How does a protein get a grip on a helical surface where greasy side chains lie right beside charged ones? The site we are looking at mixes valine, leucine and tyrosine with arginine, aspartate and polar amides. A binder has to cover the hydrocarbon while leaving each polar group either a partner or access to water.

Our target is an Hpt domain-containing protein from Pseudomonas, possibly just one domain of it: MLVSLMNEAREDGALLEQALASADAPLVMERLHRLVGSLAFVGGADLERHGEQLIAQVQVYGLVASTPQLHAFQRNLQVYITYLSRL

Our binder is a nanobody, which starts as: EVQLVESGGGTVQPGGSLRLSCEVSGTTFNIFGTGWDRQAPGKQRELVATISTSGITLYADSVKGRFAISRDKDKNTVYLEMNNLKPEDTAVYYCDVEGEDPGGLVGVTSWGQGTQVTVSS

Structure prediction before any mutation:
Amino acid sequence: MLVSLMNEAREDGALLEQALASADAPLVMERLHRLVGSLAFVGGADLERHGEQLIAQVQVYGLVASTPQLHAFQRNLQVYITYLSRL
Amino acid sequence: EVQLVESGGGTVQPGGSLRLSCEVSGTTFNIFGTGWDRQAPGKQRELVATISTSGITLYADSVKGRFAISRDKDKNTVYLEMNNLKPEDTAVYYCDVEGEDPGGLVGVTSWGQGTQVTVSS
């Protein structure tokens, strides 16, 4: 179960990266919402909160202004996935 | 090439405190986070704590509330403050690095030589 959720999170992270590369704001928001939902199931409360704040930031400031923070979120997601794999 | 140098280990009584340091130097790859593992005699290496480059901290349940990981960007150093130490915390503590190498592989890629922490009365 945890391994399956981790694989889904890894895949969603890759899809978010692709959406960022295409500058598709609706798709970025869709992937980000999905990731936040997945994090709730695997107990990533701090990263979940970070993702929720990032969703709000993109809505207020737009995708371009938020891109550095979205990349930071993806790095944090990878750190979290690695953390889970080492428990 | 990344080099990790741990220091700060030692012997303390139960309830005592120690601060471990890990100086990170060198590298041409993208670092995502730095953390600590430990290995007690006869046991498998286990995660203790990790901190991302943006400051997100994550802890093993066994140390949560007692240990604090932090980072000093100016010194390229990661610290582990260990409080209320217990005999079961006795182990060699290793600093580790997570990142992406030039080939795009992501994961924990380097460990230091370790520093001994001993908690005994």

Nothing here is measured in a lab: structures and outcomes alike are computed predictions. Numbering runs sequentially along each chain and follows no antibody scheme. Each mutant is made from, and compared with, the best design so far, which we'll call the parent sequence.

At the outset, the binder's CDR1 loop rests against target Arg75 and Gln78. CDR2 reaches from Asn76 to Tyr83, and CDR3 lies along Gln78, Val79, Thr82 and Arg86. The nanobody framework joins in too, with its Asp37 forming a salt bridge to target Arg86.

We begin with two binder mutations together, Phe32 to Tyr and Glu98 to Asp. Phe32, in CDR1, lies against target Arg75 and Gln78, while Glu98, in CDR3, touches Val79 and hydrogen-bonds to Thr82. For this mutant, we'd expect weaker binding than for the parent sequence. It has no reliable predicted placement on the target. The added hydroxyl may be hard to accommodate, or the shorter acid may fall short of Thr82, but we cannot separate the two.

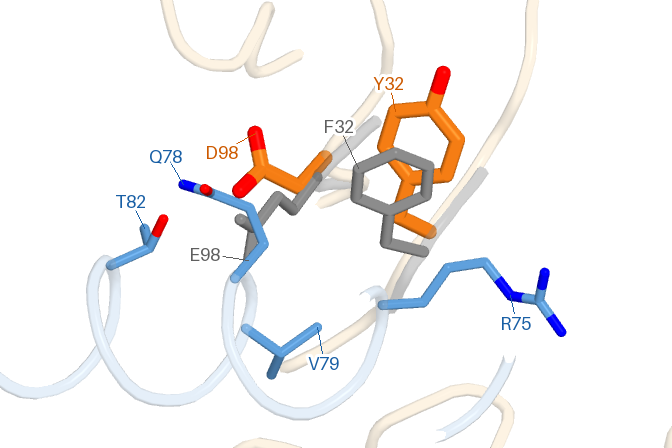
Phe32 to Tyr and Glu98 to Asp are overlaid on the parent's pose, with old side chains gray, new ones orange, and target Arg75, Gln78, Val79 and Thr82 blue. Here and below, any dashes link polar atoms that lie close in one sampled model; the discussion ignores those that don't recur across predictions.

Next comes Gly33 to Lys, at a CDR1 position that only grazes target Val79. Computationally, the binder carrying it compares unfavorably with the parent sequence. Its position on the target is uncertain, so we can only infer that a long, charged side chain fits poorly where there was just a hydrogen.

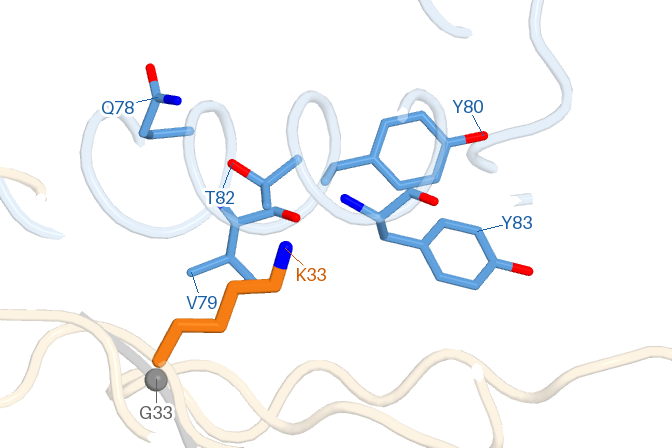
Gly33 to Lys is overlaid on the parent's pose near target Val79, Thr82 and Tyr83.

Now we pair Gly33 to Thr, beside that same valine, with Val108 to Asp in CDR3, where the old side chain leans on target Arg86. The predicted verdict on this pair is that it destabilizes binding. An aspartate near an arginine might suggest a salt bridge, but no dependable complex emerges to show one. Crowding at position 33 or lost packing at 108 could each be responsible.

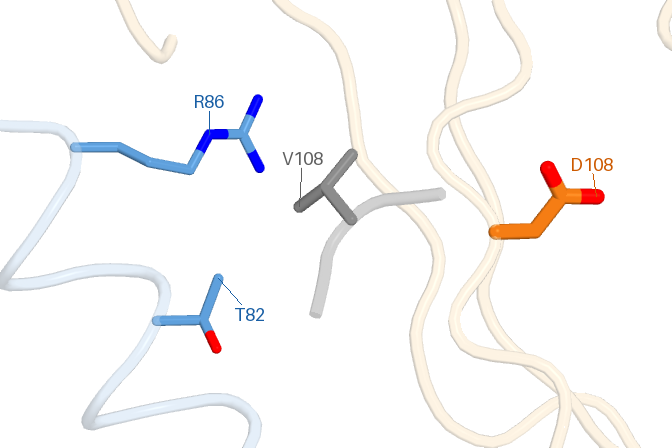
Val108 to Asp is overlaid on the parent's pose beside target Thr82 and Arg86.

Val108 to Arg changes that neighbor of target Arg86 on its own. Set against the parent sequence, its modelled binding is judged worse, and its contacts cannot be trusted. Repulsion between arginines is plausible. Since the mutant with aspartate here also loses ground, though, a simpler reading may be that this spot suits a small nonpolar group.

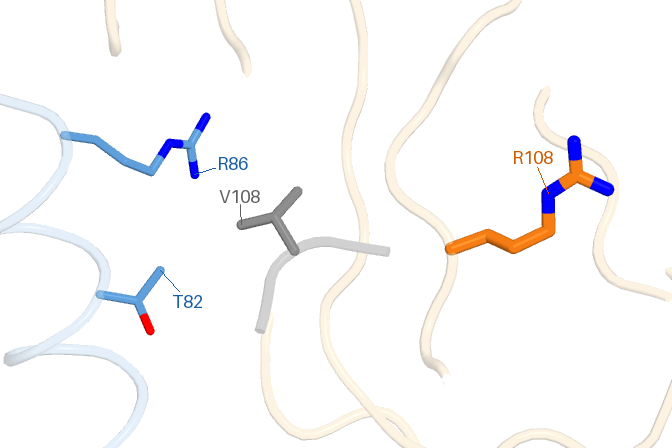
Val108 to Arg is overlaid on the parent's pose, with target Thr82 and Arg86 drawn.

We move to CDR2 for Tyr59 to Trp. The tyrosine makes a backbone hydrogen bond with target Tyr83. For the tryptophan mutant, we'd expect stronger binding, and it becomes the parent sequence. The backbone bond persists, and nearby binder Ile56 gains a contact with target Asp46. The indole has no new partner to explain the gain, so perhaps it acts indirectly, by adjusting how the loop sits.

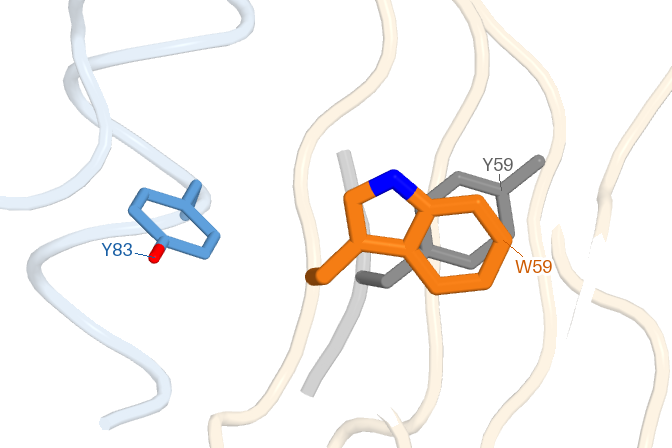
Tyr59 to Trp is shown with target Tyr83.

With Trp59 in place, we try Phe32 to Met, replacing the ring that rests on target Arg75 and Gln78. In the computation, this binder compares very unfavorably with the parent sequence and finds no convincing docked arrangement. Methionine is hydrophobic too, so greasiness alone seems insufficient. Its flexible, unbranched chain may offer a less definite shape to pack against.

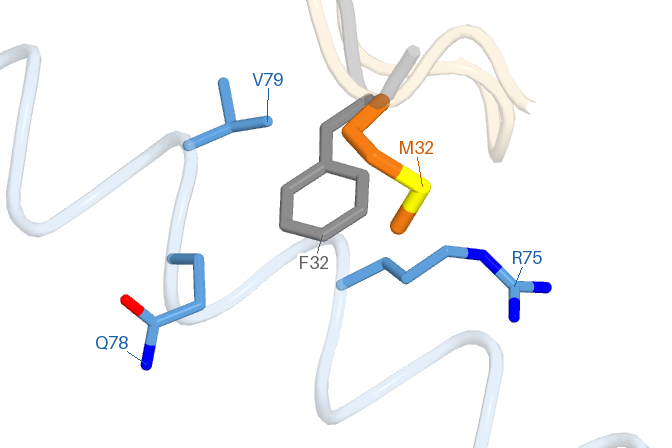
Phe32 to Met is overlaid on the parent's pose near target Arg75, Gln78 and Val79.

Glu98 to Trp replaces the binder side chain that contacts target Val79 and hydrogen-bonds to Thr82. The computed verdict is that it strongly destabilizes binding. We have no trustworthy geometry to inspect, but an indole cannot accept a hydrogen bond as a carboxylate does, and it probably needs more room than this position offers.

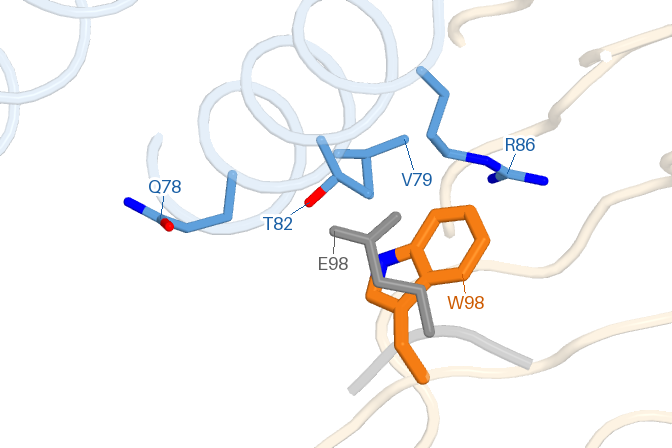
Glu98 to Trp is overlaid on the parent's pose among target Gln78, Val79, Thr82 and Arg86.

Further along CDR3 is Gly107 to Tyr, where the glycine just brushes target Thr82. Weighed against the parent sequence, the mutant's predicted binding is far worse, with no well-defined bound position. The ring may crowd the interface, or the loop may need a backbone shape that glycine adopts easily. A residue that touches little is not necessarily free to change.

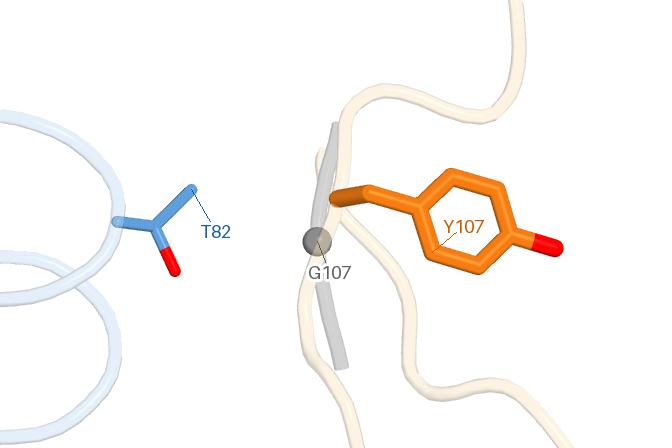
Gly107 to Tyr is shown with target Thr82.

Back in CDR2, Ile56 to His alters a residue that now lies against target Asp46 and Asn76. Here we'd expect binding to be much weaker than the parent's. The prediction leaves the new contacts unresolved. A flat, polar imidazole presumably cannot reproduce the packing of a branched hydrocarbon, even though the neighbors on the target are themselves polar.

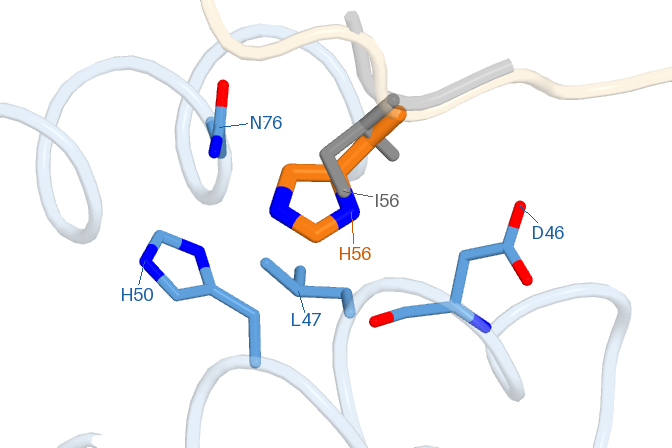
Ile56 to His is overlaid on the parent's pose near target Asp46, Leu47, His50 and Asn76.

The next mutant combines Ser52 to Ala with Val106 to Asn. Binder Ser52 hydrogen-bonds to target Asn76 and touches Val79, while binder Val106 sits against Gln78. Computationally, the pair binds far less favorably than the parent sequence, and it cannot be placed with confidence. Alanine removes a hydrogen-bonding hydroxyl and asparagine makes a nonpolar contact polar, so either or both could account for the loss.

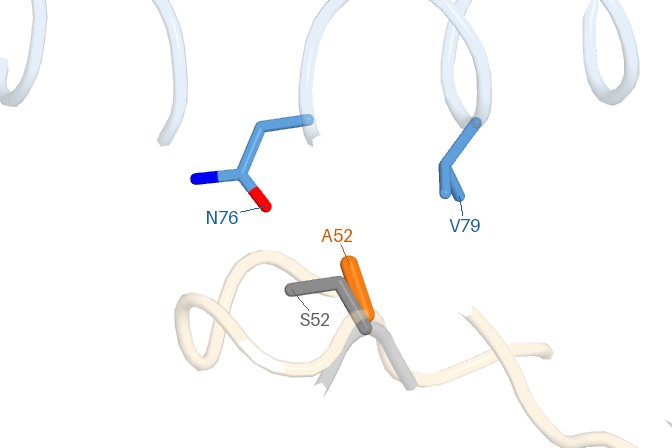
Ser52 to Ala is overlaid on the parent's pose beside target Asn76 and Val79.

With Glu98 to Pro, we return to the binder's contact with target Val79 and Thr82. The prediction classes this change as severely destabilizing for binding, and gives no credible complex. Proline gives up the side-chain hydrogen bond and constrains the backbone. Taken with the aspartate and tryptophan mutants, this suggests that glutamate's reach and its polar tip both matter.

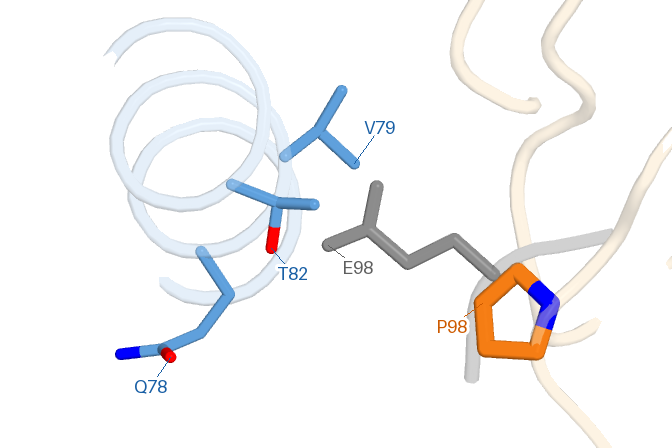
Glu98 to Pro is overlaid on the parent's pose near target Gln78, Val79 and Thr82.

Asp96 to Thr changes a CDR3 residue that forms a salt bridge with target Arg86. Compared with the parent sequence, its modelled binding is judged about equivalent, and the mutation is not carried forward. Thr96 makes no consistent contact with the target. That salt bridge therefore looks dispensable, possibly because binder Asp37 also offers Arg86 a countercharge.

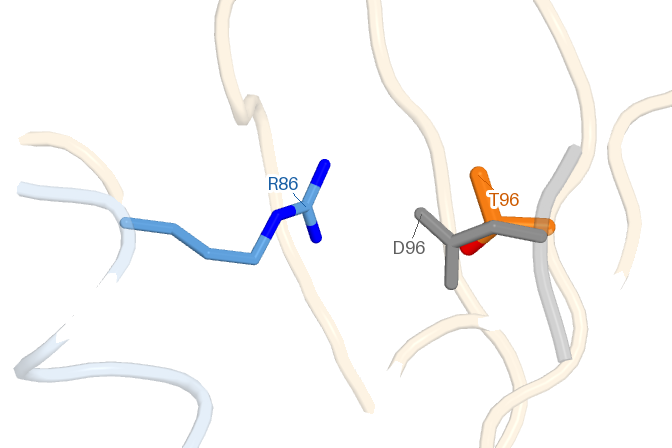
Asp96 to Thr is shown with target Arg86.

Now take Leu58 to Phe together with Asp96 to Asn. In the parent, Leu58 of CDR2 nestles against target Val79, Tyr80 and Tyr83, and Asp96 still pairs with Arg86. For this mutant we'd expect stronger binding, so both mutations join Trp59 in the parent sequence.

Phe58 keeps the leucine's partners and also reaches the target's Leu47, while Asn96 only skims Arg86. Binder Ile56 picks up target Leu47 and His50 as well. A larger ring plausibly fills this hydrophobic patch more fully, and the neutral threonine result at 96 fits that reading. Still, neither mutation is tested alone, so the credit belongs to the pair.

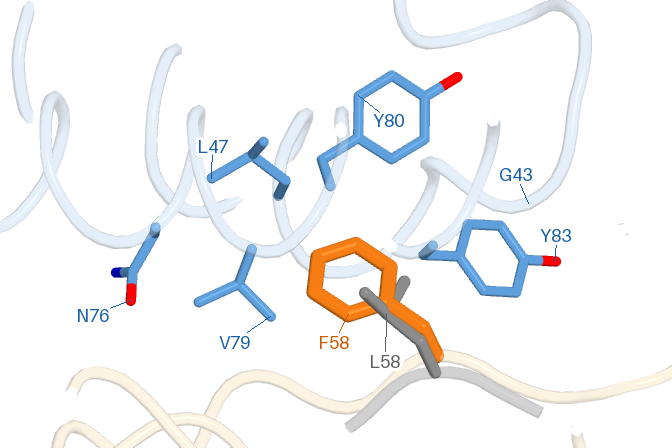
Leu58 to Phe is shown among target Gly43, Leu47, Asn76, Val79, Tyr80 and Tyr83.

On this background we make Ser52 to Lys, replacing a hydrogen-bond partner of target Asn76. The computed binding compares very poorly with that of the parent sequence, and the docking is uncertain. Lysine can donate hydrogen bonds, but its amine sits at the end of a long chain, probably too far out for a partner that serine already reaches.

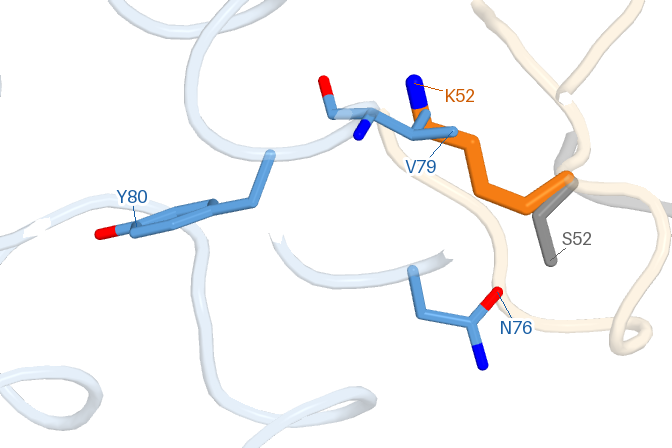
Ser52 to Lys is overlaid on the parent's pose near target Asn76, Val79 and Tyr80.

Ser52 to Arg exchanges the same hydroxyl, bonded to target Asn76, for a chain ending in guanidinium. The predicted verdict is a large destabilization of binding, again without a settled pose. Bulk and charge may explain lysine and arginine. Loss of the short hydrogen-bonding side chain would fit both of them and the alanine double mutant too.

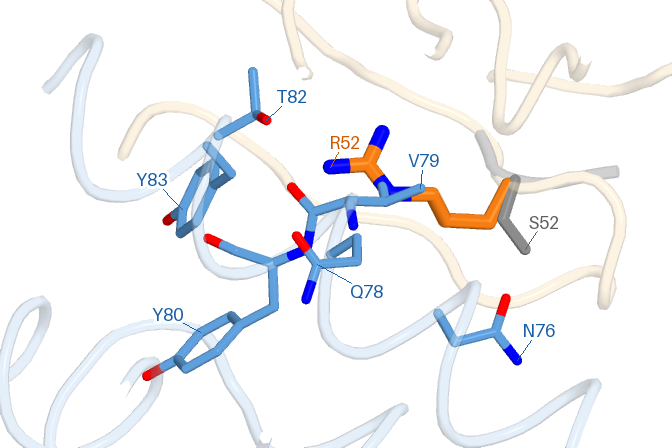
Ser52 to Arg is overlaid on the parent's pose near target Asn76, Val79, Tyr80 and Tyr83.

In CDR1, Phe32 to Leu swaps out the ring lying against target Arg75 and Gln78. Assessed against the parent sequence, its predicted binding is better, and we keep it. Leu32 holds on to Arg75 but no longer touches Gln78, so the contacts alone don't explain the gain. Its compact, branched shape may fit better than a ring or a flexible methionine, although tyrosine and methionine are tested on earlier parents.

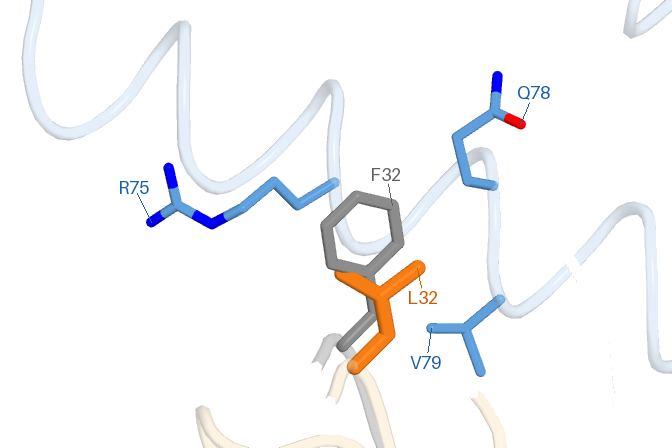
Phe32 to Leu is shown with target Arg75, Gln78 and Val79.

The best design overall thus carries Phe32 to Leu, Leu58 to Phe, Tyr59 to Trp and Asp96 to Asn. It is predicted to bind far better than the starting nanobody, with a confidently modelled interface.

Its sequence is: EVQLVESGGGTVQPGGSLRLSCEVSGTTFNILGTGWDRQAPGKQRELVATISTSGITFWADSVKGRFAISRDKDKNTVYLEMNNLKPEDTAVYYCNVEGEDPGGLVGVTSWGQGTQVTVSS

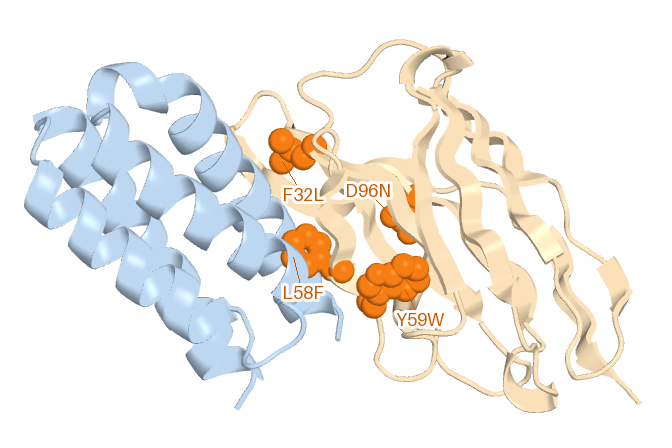
The whole final complex shows the target in pale blue and the binder in pale orange, with side chains that differ from the start as orange spheres.

So what does this target want from a binder? The predictions favor a CDR2 that combines hydrophobic packing with short polar side chains. Phenylalanine at 58 covers target Leu47, Val79, Tyr80 and Tyr83, and isoleucine at 56 lies against Asp46, Leu47, His50 and Asn76. Around them, binder Ser52 and Ser54 hydrogen-bond to target Asn76, and binder Thr57 to Asp46. Tryptophan is preferred to tyrosine at 59, where the bond to target Tyr83 involves backbone.

Elsewhere on the binder, they favor leucine at 32 against target Arg75, glutamate at 98 reaching Thr82, and keeping the valines at 106 and 108 against Gln78 and Arg86. The framework's Asp37 and Leu47, neither of them varied here, also meet target Arg86, while position 96 can do without its charge.

What the predictions discourage is a long cation at 52, histidine at 56, methionine at 32, a charge at 108, any of the tested replacements for Glu98, and bulk in place of Gly33 or Gly107. On this mixed surface, they favor fitting nonpolar side chains closely while preserving the hydrogen bonds around them.